How can a binder cover greasy side chains while satisfying the charged groups beside them? That is the problem at this site on an ERCC4 domain-containing protein from Kiritimatiellota, where nonpolar strand and loop residues lie near a helix ending in acidic residues.

Target sequence, possibly a single domain: MILACDSREQRVLQFEGHETVRVGLPVFDYAIHLDSGFAVERKSLPDFISSVALQKNFSRELRKLKRARAAGFPRLFYVIEANREDIECFDFSRFKHRRVTPQFIYRQLSILEYVHGVHCLFSGDALGAARDVACILKRRFEDLKAQEGE

Starting nanobody: QVQLVESGGGSVQAGGSLRLSCAASGKIWGINALGWFRQAPGKEREGVAALRTVTGKTYYADSVKGRFTVSLDNAKNTVYLQMNSLKPEDTALYYCAASETRRLRWRDPDDYDYWGQGTQVTVSA

Modelled complex:
């Protein structure tokens, strides 16, 4: 399978054993090339925290999820380049609101998962994220092949 | 939204070969299948070969299996039909078609959303 990386992605994940192309994706960051029905969102830890902690950013994320559902995505995935425990060690002093704490981020995470049906994978680092994205897209590829069984 | 341009048609003697090309341009994201159809005078348009874009699965009419090969060049967004061992009954106007549907009946022209202008193939006895 050929993998597509969104052309706006600043740091592209490296995939062992897969050809990759850069194209504008309608939503999210990584897909099988030409597959309009599924993609995976990739986040660094700072990007994830900012996305869920700041009200305007969280509203933007929810609009992305709506677009993914409208495109017919059977599942919603965020692949986060950190361990879950790294939230505890993050420097929150850069946020103006005191409410932005590890506990608040865990609450926002539970809202994404329970309310919005997002599978949030903590993949450790960029290498782990690439492996998780490739595994998810391989499952998608096999599902598409099964649907094509005349 | 999608433009399809066929080329490579012509006249050839029986037993010969031709390769048809179909260049796709425009908003190709979401095209799930590319196919080749043909129509001889006085006959209905029939499916010849098709290819699923994401998985690469191919389909062939029984009359062309083993003689024709469909392929896709993703870098050029071009689908090819290699036609070997041509017979006079292969004489027809050949059309390229593209489909956005995920539930494709590959032989059914009604499942295809975009069509090329056609290219003539003539096979002499």
């Amino acid at each position: 399978m050929i993998l597509a990386c969104d052309s706006r992605e600043q740091r592209v994940l490296q995939f062992e054993g897969h050809e990759t192309v850069r194209v504008g994706l309608p939503v999210f960051d990584y897909a099988i090339h030409l597959d309009s029905g599924f993609a995976v969102e990739r986040k660094s830890l700072p990007d994830f925290i900012s996305s869920v902690a700041l009200q305007k950013n969280f509203s933007r994320e929810l609009r992305k999820l709506k677009r993914a559902r409208a495109a017919g995505f059977p599942r919603l995935f965020y692949v986060i380049e950190a361990n879950r425990e790294d939230i505890e060690c993050f420097d929150f002093s850069r946020f103006k609101h005191r409410r932005v704490t590890p506990q608040f981020i865990y609450r926002q995470l539970s809202i994404l998962e329970y309310v919005h049906g997002v599978h949030c994978l903590f993949s450790g680092d960029a290498l782990g994220a690439a492996r998780d994205v490739a595994c998810i897209l391989k499952r998608r590829f096999e599902d598409l092949k099964a649907q094509e069984g005349e | 939204q999608v433009q399809l341009v066929e080329s490579g048609g012509g006249s050839v003697q029986a037993g010969g070969s031709l390769r048809l090309s179909c260049a796709a341009s425009g908003k190709i994201w979401g095209i799930n299948a590319l196919g080749w159809f043909r129509q001889a005078p006085g006959k209905e348009r029939e499916g010849v070969a098709a290819l699923r874009t994401v998985t690469g699965k191919t389909y062939y009419a029984d009359s062309v299996k083993g003689r024709f090969t469909v392929s896709l060049d993703n870098a050029k967004n071009t689908v090819y039909l290699q036609m070997n061992s041509l017979k006079p009954e292969d004489t027809a106007l050949y059309y390229c078609a593209a489909s956005e549907t995920r539930r494709l009946r590959w032989r059914d022209p009604d499942d295809y959303d975009y069509w090329g202008q056609g290219t003539q193939v003539t096979v002499s006895a």

Numbering is sequential along each chain, not by an antibody scheme. All structures and binding outcomes here are computed predictions, not measurements.

At the start, the binder's CDR1 loop rests W29 against target A4, V23, L25, P26, A31 and H33 through S36, while CDR2 reaches target L34 and E148. Each trial modifies the parent sequence, meaning the best design so far. Replacements are always in the binder.

## Trial 1: Position 30

Does G30I disrupt the binder's predicted association with the target?

Result: Yes, severely. Binder G30, in CDR1, only grazes target L34 and S36, yet with isoleucine there the complex cannot be modelled reliably. The loop may lack room for a side chain, or need a backbone shape that favors glycine.

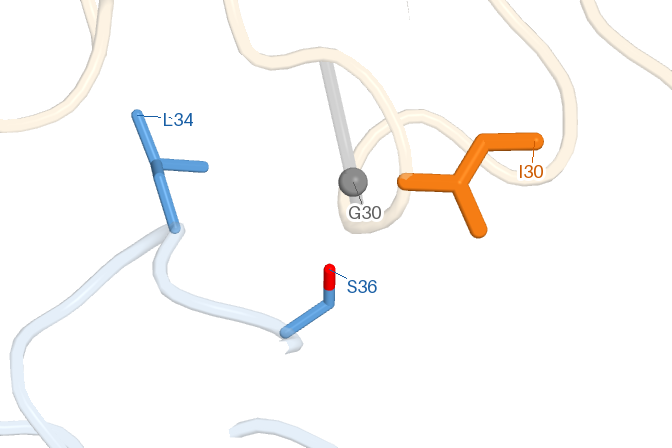
G30I near target L34 and S36, with the old residue gray, the new one orange and target residues blue. Here and below, any dashes link polar atoms that lie close in one sampled model; the text goes by what most predictions agree on, which may be fewer bonds.

## Trial 2: Positions 29, 30 and 57

With W29F/G30F/K57R, is the binder predicted to become less sticky?

Result: Yes, much less, and no dependable binding arrangement emerges. Binder W29 shrinks, G30 gains a ring, and arginine replaces the CDR2 lysine that contacts target E148 and E150. Losing glycine could suffice, but the effects are not separable.

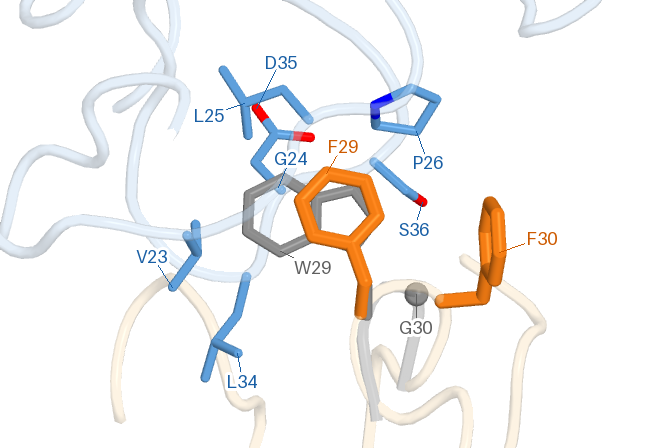
W29F and G30F with target V23 to P26 and L34 to S36.

## Trial 3: Positions 52, 57 and 103

Is R52N/K57S/R103K likely to strengthen binding?

Result: Yes, binding is predicted to improve, and this becomes the parent sequence. Binder R52 and K57 give up salt bridges to target E148 and E150, respectively, while N52, S57 and nearby Y59 all hydrogen-bond to E148. Binder T53 gains contact with target L34, and V54 loses target L144. Position 103, in CDR3, makes no lasting contact either way.

Short, neutral donors may suit this glutamate better than long, flexible cations, though no single replacement can take the credit.

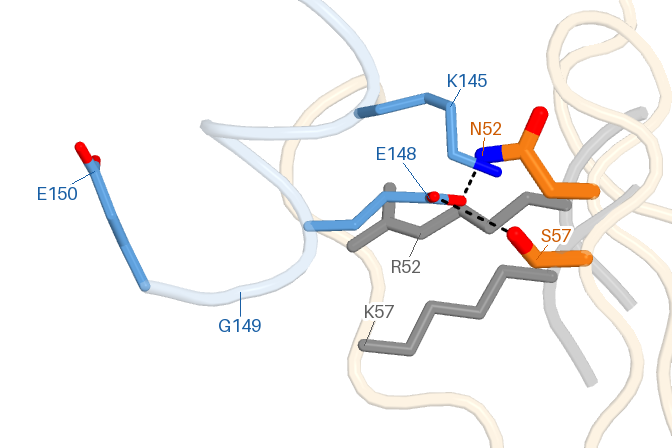
K57S and R52N with target K145 and E148 to E150.

## Trial 4: Positions 57, 59 and 102

Is S57A/Y59K/R102S predicted to be a stronger binder?

Result: No, a far weaker one. Binder A57 and K59 lose the hydrogen bonds to target E148. In CDR3, S102 loses those that arginine makes in the parent to target S36 and the A71 backbone. Either loss could matter, and the new positive charge at 59 finds no steady partner.

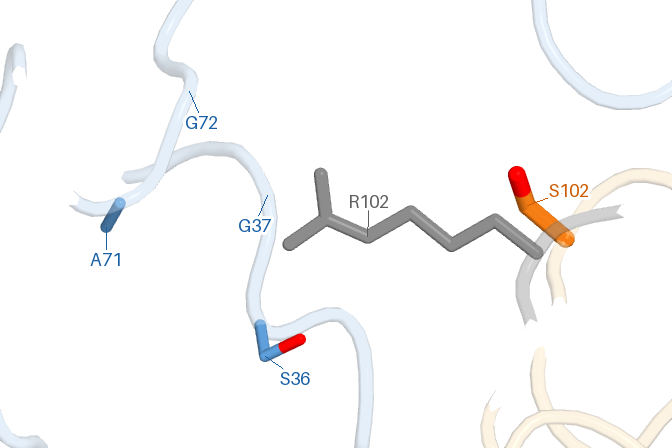
R102S with target S36, G37, A71 and G72.

## Trial 5: Positions 29, 31 and 57

Would W29F/I31V/S57R outcompete the parent sequence?

Result: No, it is predicted to lose. Binder F29 keeps much of tryptophan's footprint but misses target A4 and A31. Binder position 31 still just brushes target L34, and R57 lies against target E148, hydrogen-bonding to its backbone. The smaller ring is a plausible cause, but so is the loss of serine.

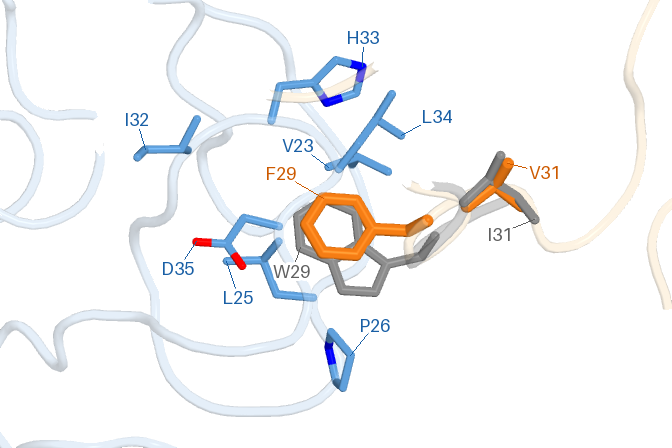
W29F and I31V with target V23, L25, P26 and I32 to D35.

## Trial 6: Position 29

Does W29Y disrupt the predicted association?

Result: Yes, greatly. Binder Y29 retains target L25, P26 and S36 and hydrogen-bonds to the D35 backbone, but loses A4, V23, A31, H33 and L34. Elsewhere, binder T55 gains target F141, T53 leaves target L34, and R102 loses its hydrogen bonds and approaches the like-charged target R140.

This lone replacement suggests that tryptophan's broad double ring anchors the interface in a way an added hydrogen bond cannot.

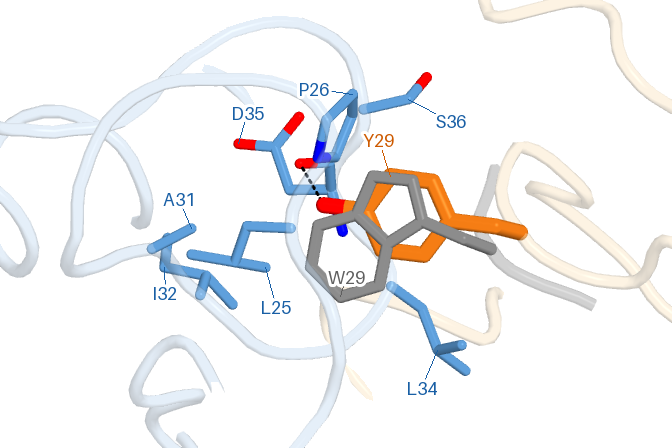
W29Y with target L25, P26, A31, I32 and L34 to S36.

## Trial 7: Positions 53, 54 and 57

Does T53I/V54I/S57D make the binder less sticky in the prediction?

Result: Yes, by a wide margin, leaving its placement uncertain. In the parent's CDR2, T53 touches target L34, and V54 sits against target I32, L34 and D35. Isoleucines might crowd this patch, while aspartate at 57 would put a negative charge beside target E148.

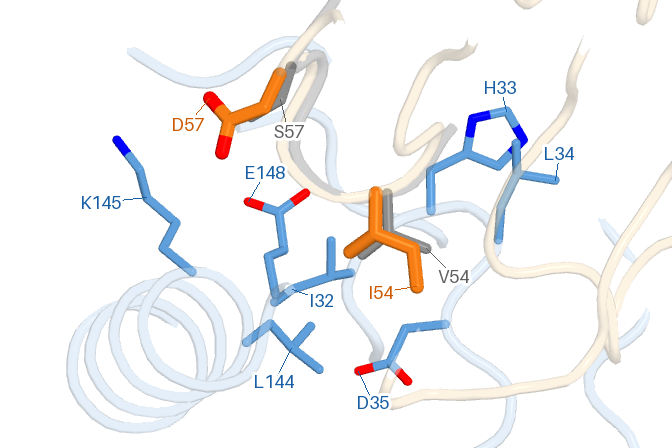
V54I and S57D with target I32 to D35, L144, K145 and E148.

## Trial 8: Position 30

Is G30M likely to strengthen binding?

Result: No, predicted binding falls sharply, with no trustworthy model of the complex. Methionine is unbranched and flexible, yet fares like isoleucine at this spot near target L34 and S36. Branching alone therefore seems not to be the obstacle.

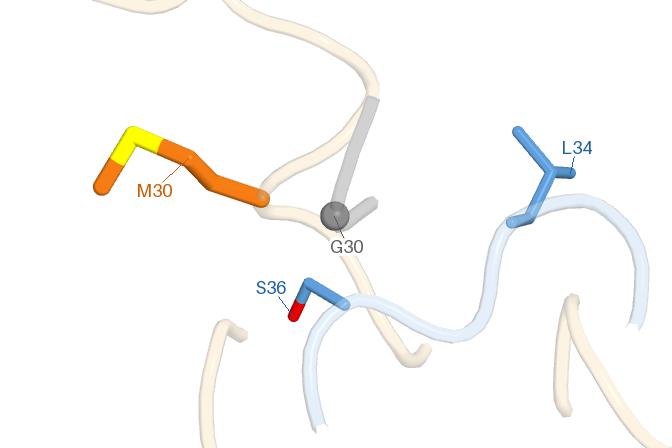
G30M near target L34 and S36.

## Trial 9: Positions 29, 54 and 102

Is W29Y/V54N/R102P expected to bind more strongly?

Result: No, far more weakly, and its position on the target is unresolved. W29Y is already costly alone. In addition, binder N54 would bring a polar amide to target I32 and L34, and P102 cannot donate arginine's hydrogen bonds.

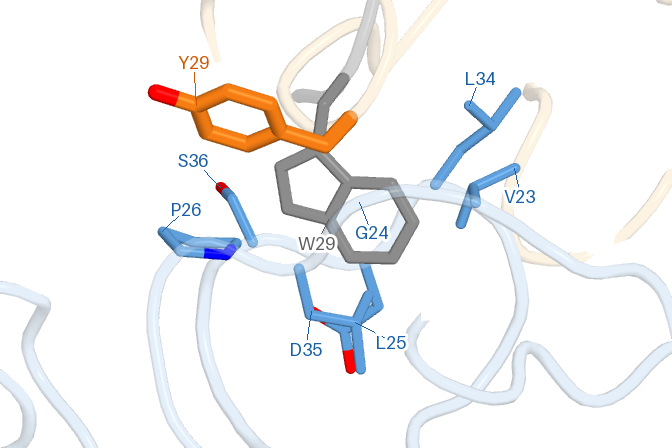
W29Y with target V23 to P26 and L34 to S36.

## Trial 10: Positions 30, 31 and 102

Would G30D/I31H/R102L outcompete the parent sequence?

Result: No, it is predicted to lose badly, with no reliable fit. Binder G30 and I31, both lightly touching target L34, become polar, while leucine at 102 cannot hydrogen-bond through its side chain to target S36 or A71. Removing glycine may be enough to explain this.

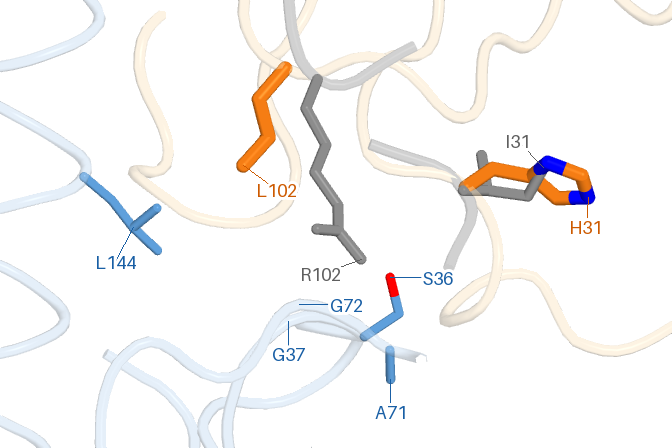
R102L and I31H, overlaid on the parent's pose, with target S36, G37, A71, G72 and L144.

## Trial 11: Position 99

Does S99G disrupt the predicted association?

Result: No, it promotes it, and this becomes the parent sequence. Neither serine nor glycine at this CDR3 position holds a contact with the target. However, binder E100 gains a hydrogen bond to target S36, while R102 loses its bonds to target S36 and A71. Glycine may let the loop rearrange, although the contacts do not settle why that helps.

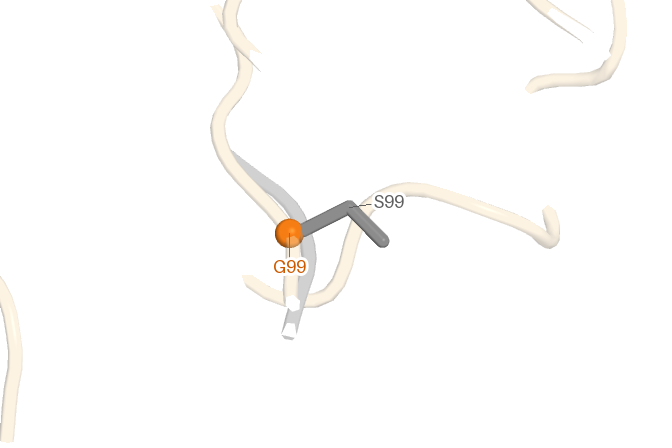
S99G, with no target residue close enough to draw.

## Trial 12: Positions 28, 53 and 54

With I28F/T53V/V54S, is the binder expected to be less sticky?

Result: Yes, far less, and no convincing complex forms in the model. In the parent, binder I28 skims target L34, while T53 and V54 lie against it. Enlarging 28, removing the hydroxyl at 53 or making 54 small and polar could each spoil the fit around that leucine.

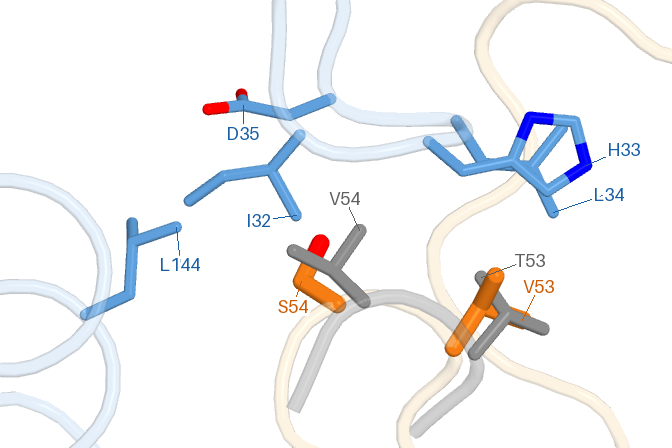
V54S and T53V, overlaid on the parent's pose, with target I32 to D35 and L144.

## Trial 13: Positions 30, 31 and 53

Is G30S/I31T/T53E likely to strengthen binding?

Result: No, predicted binding is much weaker, and the binder cannot be placed with confidence. All three binder positions border target L34, a poor partner for polar groups, especially glutamate. Even serine may be too much at 30, but it is not tested alone.

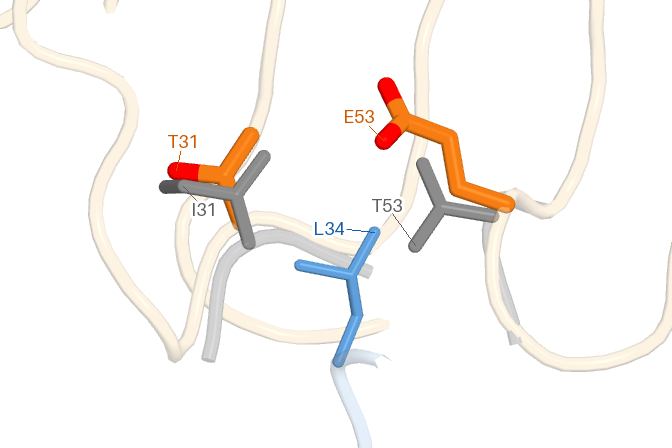
T53E and I31T near target L34.

## Trial 14: Positions 30, 54 and 103

Is G30W/V54R/K103I a stronger binder in the prediction?

Result: No, it is much weaker, with no credible docked structure. Binder K103 has only marginal contact with target Q147, so the other replacements are likelier causes. Tryptophan displaces the CDR1 glycine, and arginine brings bulk and charge to target I32 and L34, despite the nearby acidic D35.

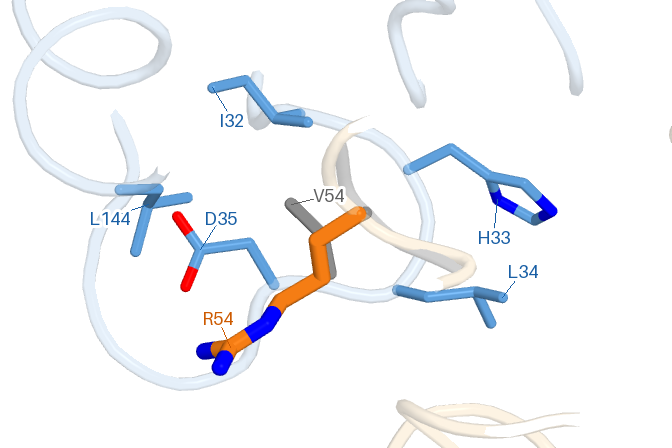
V54R with target I32 to D35 and L144.

## Trial 15: Positions 54, 55 and 59

Would V54E/T55N/Y59R outcompete the parent sequence?

Result: No, it is expected to fall far behind, and its binding mode is unclear. Binder E54 could repel target D35. The variant also gives up binder T55, which nestles against target L144, K145 and E148, and Y59, which like T55 hydrogen-bonds to E148.

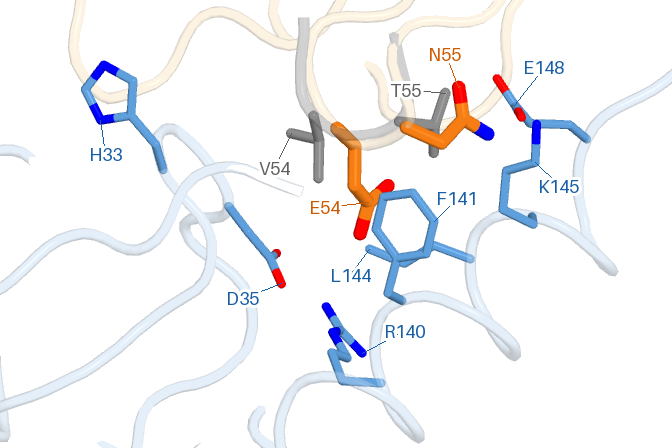
V54E and T55N, overlaid on the parent's pose, with target H33, D35, L144, K145 and E148.

## What this target wants

The best design carries R52N/K57S/S99G/R103K. It is predicted to bind far better than the starting nanobody, with moderate confidence in the modelled interface.

Final sequence: QVQLVESGGGSVQAGGSLRLSCAASGKIWGINALGWFRQAPGKEREGVAALNTVTGSTYYADSVKGRFTVSLDNAKNTVYLQMNSLKPEDTALYYCAAGETRKLRWRDPDDYDYWGQGTQVTVSA

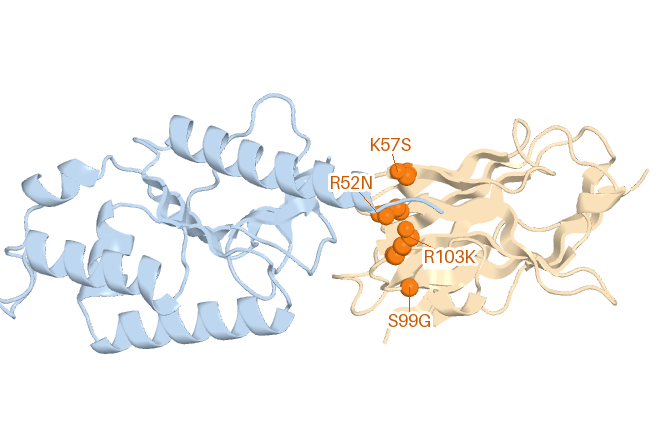
The final complex, with the target pale blue, the binder pale orange and side chains that differ from the start as orange spheres.

In CDR1, the predictions favor tryptophan at 29, spread across target A4, V23, L25, P26, A31 and H33 through S36, followed by glycine at 30. In CDR2, they favor compact T53 and V54 against target L34, and the neutral hydrogen-bond donors N52, T55, S57 and Y59 around target E148, with S57 also bonding to target K145. In CDR3, they favor glycine at 99, with E100 reaching target S36. Binder framework residue N74 touches target H33 but is untested.

The predictions argue most directly against tyrosine at 29 and bulky side chains at 30. Phenylalanine at 29, added bulk or charge at 53 and 54, a polar residue at 54 and loss of the donors around target E148 also look unfavorable, though that evidence comes only from combined replacements.